The target is a Zn-binding Pro-Ala-Ala-Arg (PAAR) domain-containing protein from Pseudomonas.

Target sequence: MTYVVREGDSTTTGGVVLSASGSHMWEDRRLARMGDPVWCELCAQVGFIAQGNPTFIDELVAVATHGQAVRCGCADGTHHLIASQDQLQADMEATIDIPKDMAEKARKRAKHMTRARRKSHEPLA

Starting nanobody, numbered sequentially along the chain: QVQLQESGGGLVQAGGSLRLSCAVSGITVSDYTMYWYRQAPGKQRELVAIIIRNGRKPYADSAKGRFTISRDNTKNTVYLQMDNLKPEDTAVYYCNADDGYEEYWGQGTQVTVSS

Predicted structure:
Amino acid sequence: MTYVVREGDSTTTGGVVLSASGSHMWEDRRLARMGDPVWCELCAQVGFIAQGNPTFIDELVAVATHGQAVRCGCADGTHHLIASQDQLQADMEATIDIPKDMAEKARKRAKHMTRARRKSHEPLA
Amino acid sequence: QVQLQESGGGLVQAGGSLRLSCAVSGITVSDYTMYWYRQAPGKQRELVAIIIRNGRKPYADSAKGRFTISRDNTKNTVYLQMDNLKPEDTAVYYCNADDGYEEYWGQGTQVTVSS
Repeated sequence: MTYVVREGDSTTTGGVVLSASGSHMWEDRRLARMGDPVWCELCAQVGFIAQGNPTFIDELVAVATHGQAVRCGCADGTHHLIASQDQLQADMEATIDIPKDMAEKARKRAKHMTRARRKSHEPLA
Repeated sequence: QVQLQESGGGLVQAGGSLRLSCAVSGITVSDYTMYWYRQAPGKQRELVAIIIRNGRKPYADSAKGRFTISRDNTKNTVYLQMDNLKPEDTAVYYCNADDGYEEYWGQGTQVTVSS
């Protein structure tokens, strides 16, 4: 399906899109893109959107559409996005995987969000 | 200038309750995803609860069924209601605001649960 995913949309593991980086909104919610953080209810971790639709590009990053994958602590193929709206769509069904460098940045952010560390060089408590 | 100020921590017996507050200035809480984290002595900081901009409220497994996150937009404040407290809930609790671009941290409030 080509329905655009937005901040706050549900996922197949009972999770939710935590924050969306799209430059556009649809009905007061930002469009989700590759790399955006997603809560995984099944493994209780923050993951990230690992696929996008290349027929809908927002500032050089593919927007995520219904059924595209989330990478988290679960086995591959377990975690997928569920779009909550059926009006805004990408032009056609298409999927690309998140580029390796973007995936590393997204993975580091997701790990930080799961176990936020102090940013400074301060002594350990 | 953005400030997050946690309060409401203290000493409580096991089975008791506390309500933590995170009073926010310089930003509007409804524009941010708000988080509660905790850090016990000698442990890594861990996520406890989230309230996203649309009001959905994920919880870590350790918090489910006992803790409730909420927000009062008129007071620009986020809460963590903690019920049926256990000694393993002893930690410094921090609130955090994140909009995907900027993040802000509070200084923390100590919660100590005695047996």

Every structure and every effect on binding here comes from a computer prediction of the interface, not from a measurement.

Swapping in R56Q is predicted to leave the nanobody about as good a binder as before. Its R56, in CDR2, hydrogen bonds to the target's G8 backbone and to S10, and lies against V16. Glutamine keeps the backbone bond and rests on G8, giving up S10 and V16. That suggests the arginine's charge and reach are dispensable. The starting design remains the incumbent.

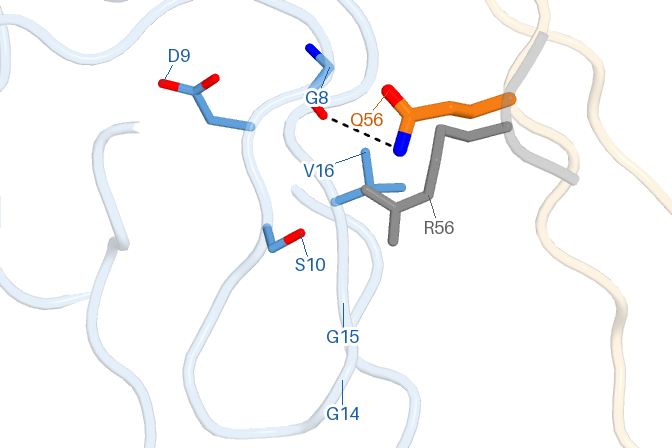
R56Q near target G8, S10 and V16, with the old side chain gray, the new one orange and target residues blue. The close-ups each come from a single predicted structure, whose polar contacts are dashed; the text counts only contacts that most of the models share.

When T33Y and R56W are introduced together, predicted binding is greatly weakened. The binder's T33, in CDR1, normally hydrogen bonds to the backbone of target L18, while R56 reaches G8 and S10. The variant has no reliable docked position. Either large aromatic could crowd the interface, but the pair can't tell us which is responsible, and both are dropped.

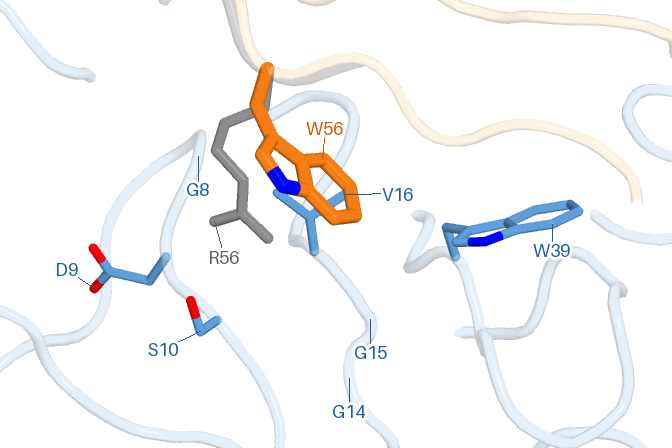
R56W laid onto the earlier design's pose, near target G8, S10, V16 and W39.

N54G versus the incumbent: probably weaker, in the model. This CDR2 asparagine only grazes target E7, G8 and R29, and glycine makes no consistent contact. So little is lost that the contacts hardly explain the result, though glycine might loosen the loop. N54 stays.

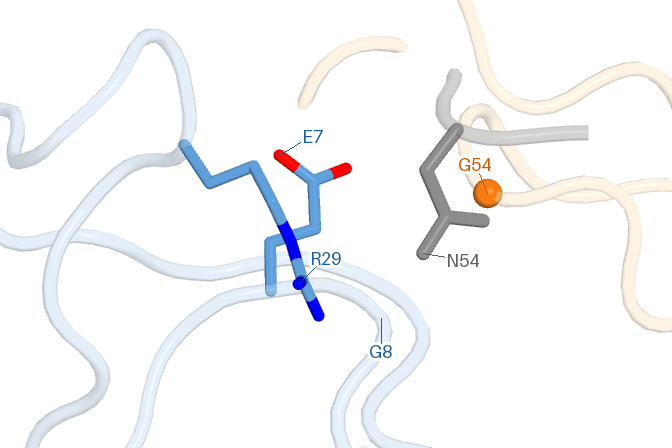
N54G beside target E7, G8 and R29.

With P58V and D99N in place, predicted binding rises. In CDR2, P58 sits against the target's V16 and W39, whereas valine keeps just W39. In CDR3, D99 brushes target S19, and asparagine brushes R109 as well. Valine is a reasonable nonpolar partner for a tryptophan, and the other substitution removes a negative charge, but the contacts show no obvious source for the gain. Neither can be credited alone, and both go into the new incumbent.

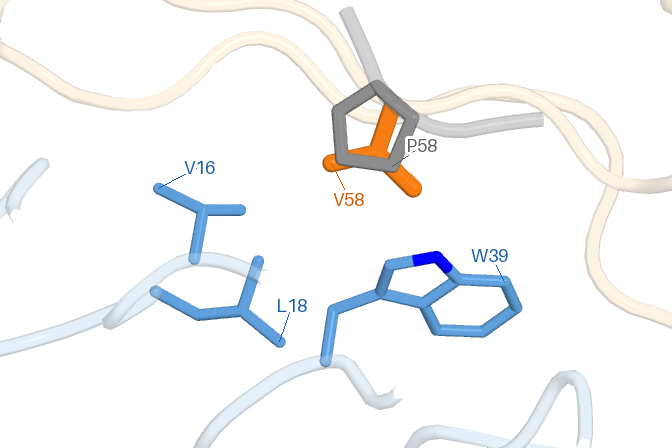
P58V next to target V16, L18 and W39.

The computed effect of I52Y on binding is strongly negative. The binder's I52, in CDR2, makes a hydrophobic contact with target L18. With tyrosine there, the model can't settle on a complex. My reading is that a long, rigid ring doesn't fit the space that suits a compact branched side chain. I52 is retained.

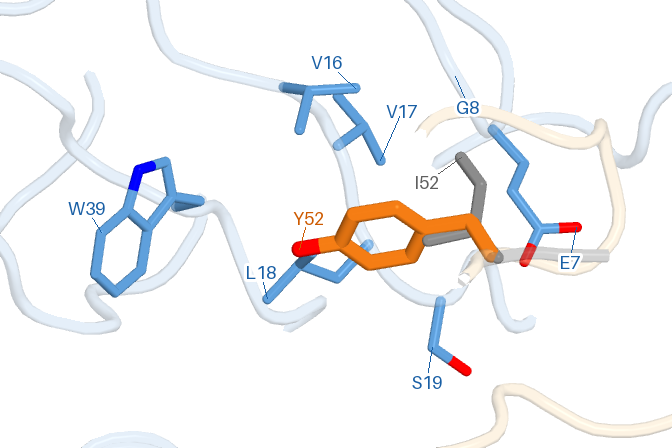
I52Y laid onto the earlier design's pose, near target V16, V17, L18 and S19.

Carrying I52M, the binder is predicted to interact more weakly than the incumbent does. Methionine still lies against target L18, but the neighboring binder residue R53 loses its hydrogen bond to target S19. Being hydrophobic is apparently not enough here, and a flexible chain may fill the site less snugly than isoleucine. The incumbent stands.

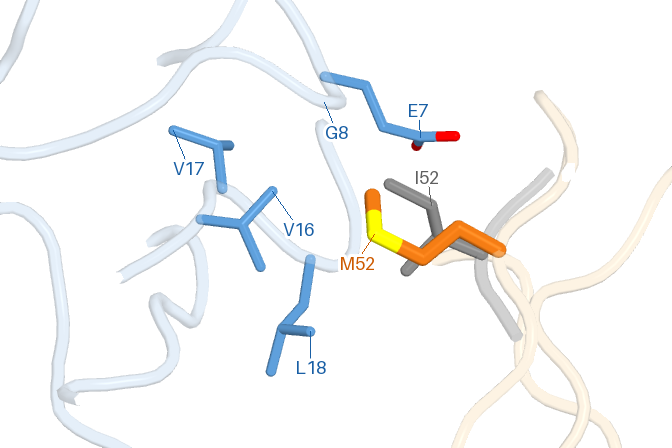
I52M with target V16, V17 and L18.

Swapping in I52F and R56I should, by the prediction, leave a far weaker binder. The pair replaces the isoleucine on target L18 with a ring and removes the side chain that hydrogen bonds to G8 and S10. No dependable pose emerges. The earlier tyrosine result makes phenylalanine a suspect, though R56I may contribute. Neither is kept.

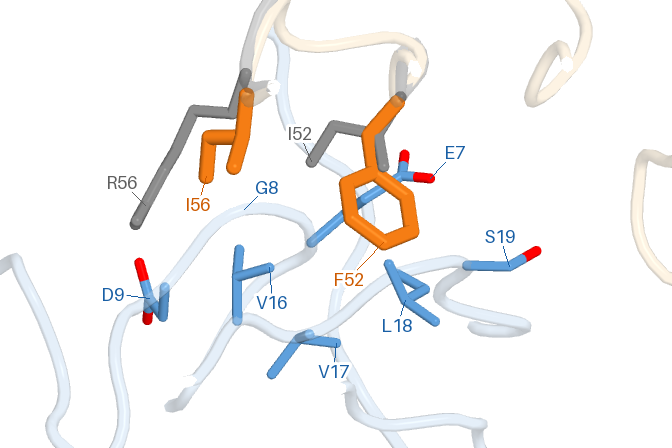
I52F and R56I laid onto the earlier design's pose, near target G8, V16 and L18.

When Y101Q is introduced, modelled binding is essentially unchanged. Y101, in CDR3, only skims target S21 and R33, and glutamine finds no steady partner. This looks like the rim of the interface, where losing a ring costs little. The incumbent keeps its tyrosine.

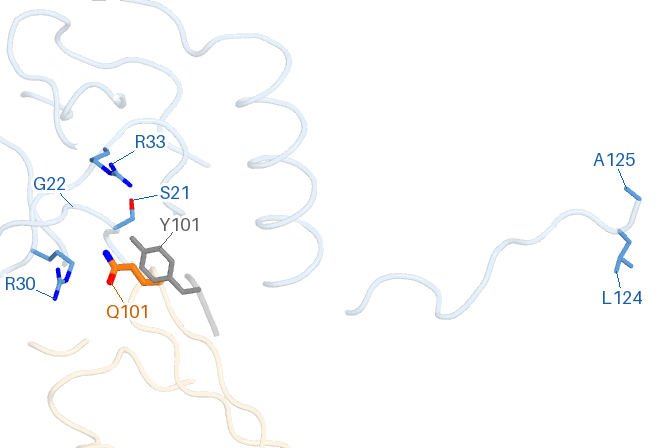
Y101Q near target S21 and R33.

I50T versus the incumbent: predicted to be much weaker. Like I52, the binder's I50 in CDR2 leans on target L18, and the threonine variant can't be placed with confidence. Threonine is also beta-branched, but it is smaller and carries a hydroxyl, so it plausibly covers the leucine poorly. I50 stays.

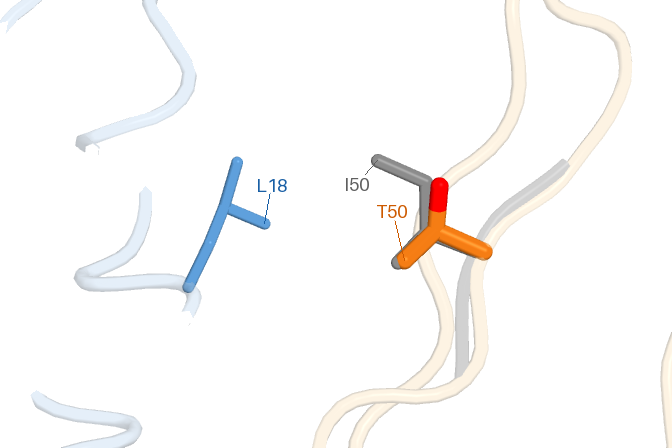
I50T laid onto the earlier design's pose, beside target L18.

With D98Q in place, predicted binding falls sharply. D98, in CDR3, forms a salt bridge with R109 on a target helix. Glutamine is longer and neutral, so it can't supply that charge pairing, and the docking becomes uncertain. The aspartate's charge, its short reach or both seem to matter, and it is retained.

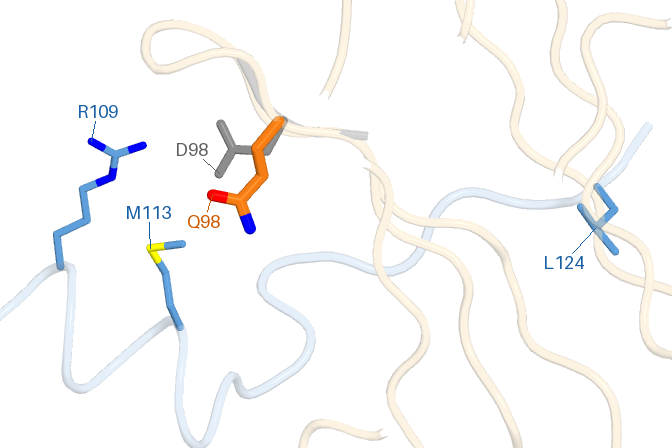
D98Q with target R109, M113 and L124.

The modelled effect of R53H together with R56P is strongly negative. The binder's R53, in CDR2, lies along target E7, forms a salt bridge with it and hydrogen bonds to S19, although it also sits near the like charge of target R30. Histidine is shorter and mostly neutral, while proline can't make R56's hydrogen bonds and constrains the backbone. Either could explain why no convincing complex is found, and both are discarded.

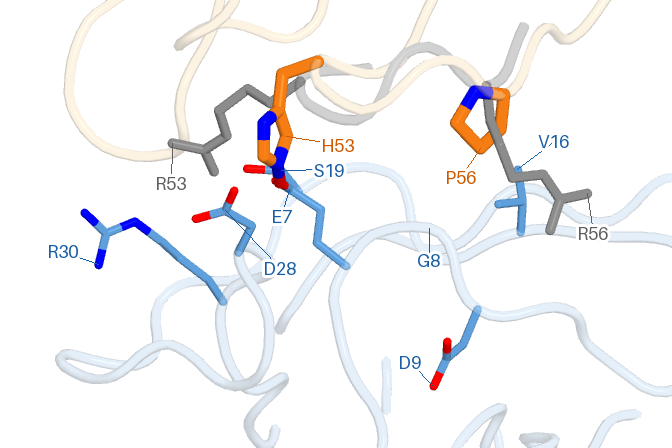
R53H and R56P near target E7, G8, S19 and R30.

Carrying I52L and D98L, the binder forms a predicted interaction far weaker than the incumbent's. One substitution reshapes the side chain on target L18, the other removes the charge facing R109, and the pose is left unresolved. Since D98Q alone was very costly, D98L could account for this, so we learn little about leucine at 52. Neither carries forward.

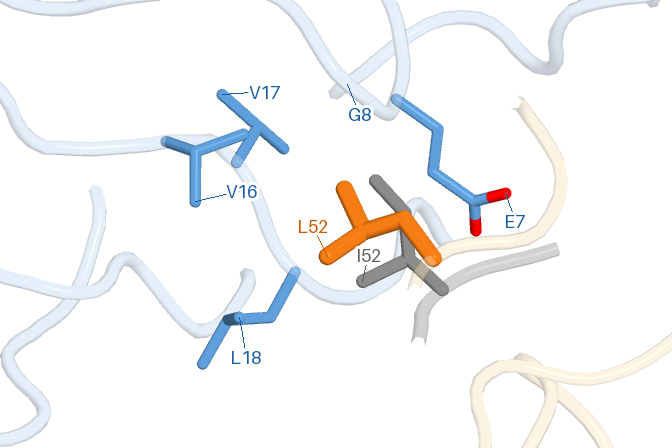
I52L beside target V16, V17 and L18.

Swapping in R56Q, now alongside V58 and N99, is predicted to give a stronger binder. As before, glutamine keeps the hydrogen bond to the target's G8 backbone, settles against G8 and releases S10 and V16. Binder R53 also loses its bond to target S19, so that loss alone is unlikely to explain the I52M result. The contacts don't show why a previously neutral substitution now helps, but its value seems to depend on the surrounding sequence. Q56 joins the incumbent.

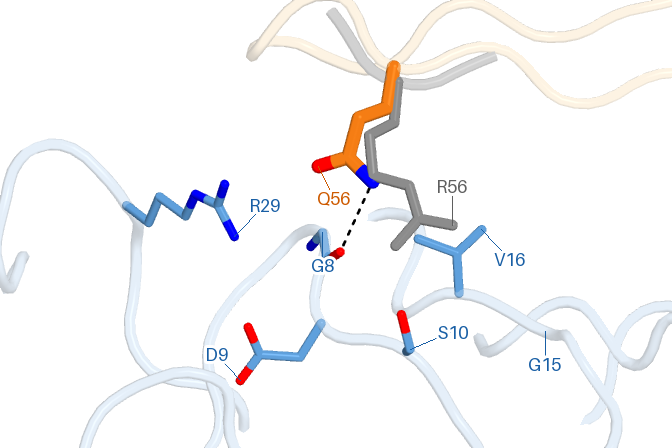
R56Q with target G8, S10, V16 and R29.

When Y59F and Y101F are introduced, computed binding stays about the same. At 59, in CDR2, either ring just brushes target W39. At 101, tyrosine's faint contact with target S21 disappears. Each substitution removes only a hydroxyl at the margin of the interface, which fits the flat result. The incumbent is unchanged.

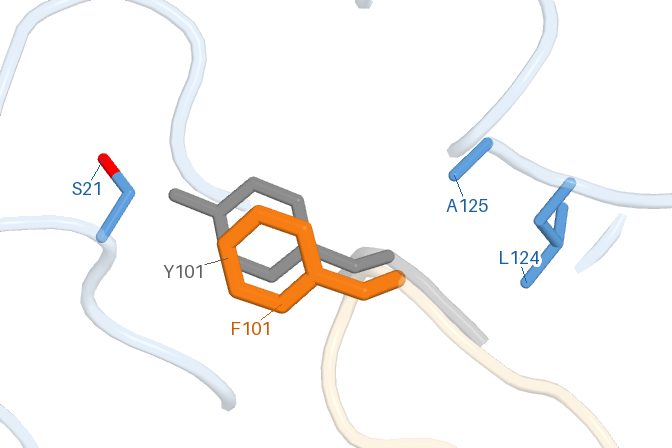
Y101F near target S21, L124 and A125.

I50Q versus the incumbent: far weaker in the prediction. Isoleucine's contact with target L18 gives way to a complex the model can't pin down. Glutamine has more reach than threonine yet also fares badly, which suggests that this position needs a nonpolar surface and that length is no substitute. I50 is kept.

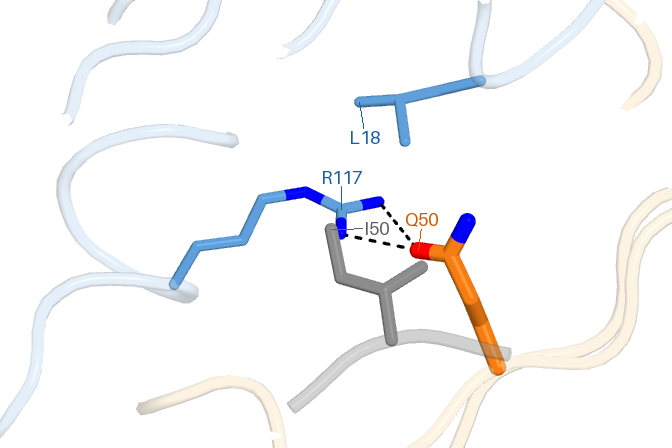
I50Q with target L18 and R117.

With T33L in place, predicted binding rises. The binder trades threonine's hydrogen bond to the target's L18 backbone for leucine packing against L18 and S19. Binder R53 shifts too, regaining its bond to target S19, losing one to the A20 backbone and easing away from the positive R30. Extra nonpolar cover on L18, beside I50 and I52, is a plausible reason for the gain, and reduced repulsion may help. L33 enters the incumbent.

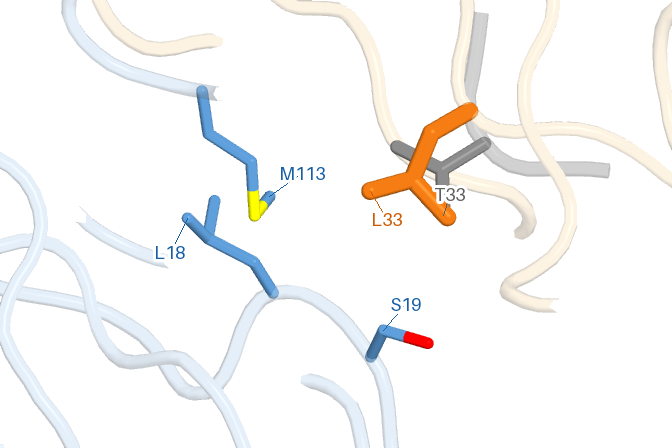
T33L against target L18 and S19, with M113 nearby.

The best design overall carries T33L, R56Q, P58V and D99N. It has a confidently modelled interface and is predicted to bind far better than the starting nanobody.

Final sequence: QVQLQESGGGLVQAGGSLRLSCAVSGITVSDYLMYWYRQAPGKQRELVAIIIRNGQKVYADSAKGRFTISRDNTKNTVYLQMDNLKPEDTAVYYCNADNGYEEYWGQGTQVTVSS

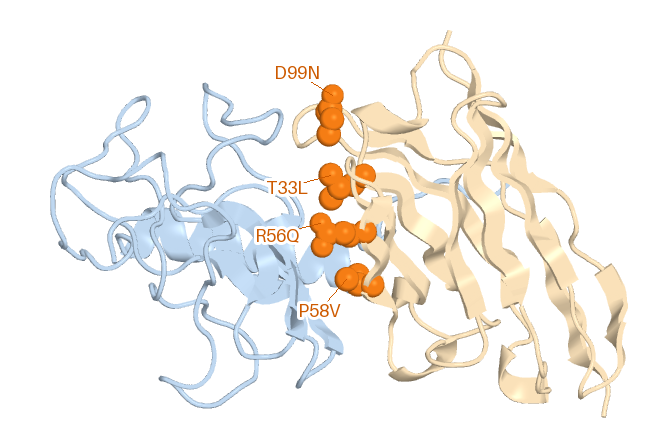
The whole final complex, with the target pale blue, the binder pale orange and side chains that differ from the start as orange spheres.

Above all, the predictions favor aliphatic side chains around the target's L18: leucine at binder position 33 and isoleucine at 50 and 52. They argue against polar residues at 50, and against aromatics or methionine at 52. Nearby, they favor an arginine at 53 to pair with target E7, a glutamine at 56 to hydrogen bond to the G8 backbone, and a valine at 58 against W39, although 53 and 58 were only changed in combination. Tryptophan, isoleucine and proline at 56 appear only in pairs that fared badly, so treat them as suspect.

Aspartate is favored at binder position 98, with the caveat that its salt bridge to target R109 is not among the final model's contacts. Positions 59 and 101 look tolerant but show no gain.

The rest of the modelled interface was never varied. Binder Y35, Y37, Q44, R45 and L47 hold the target's M113 to A116 stretch, and L47 also touches W39. Binder K64 pairs with target E41, and binder E103 hydrogen bonds to target H112. Much of that is framework, so I would preserve it while tuning the fit around L18.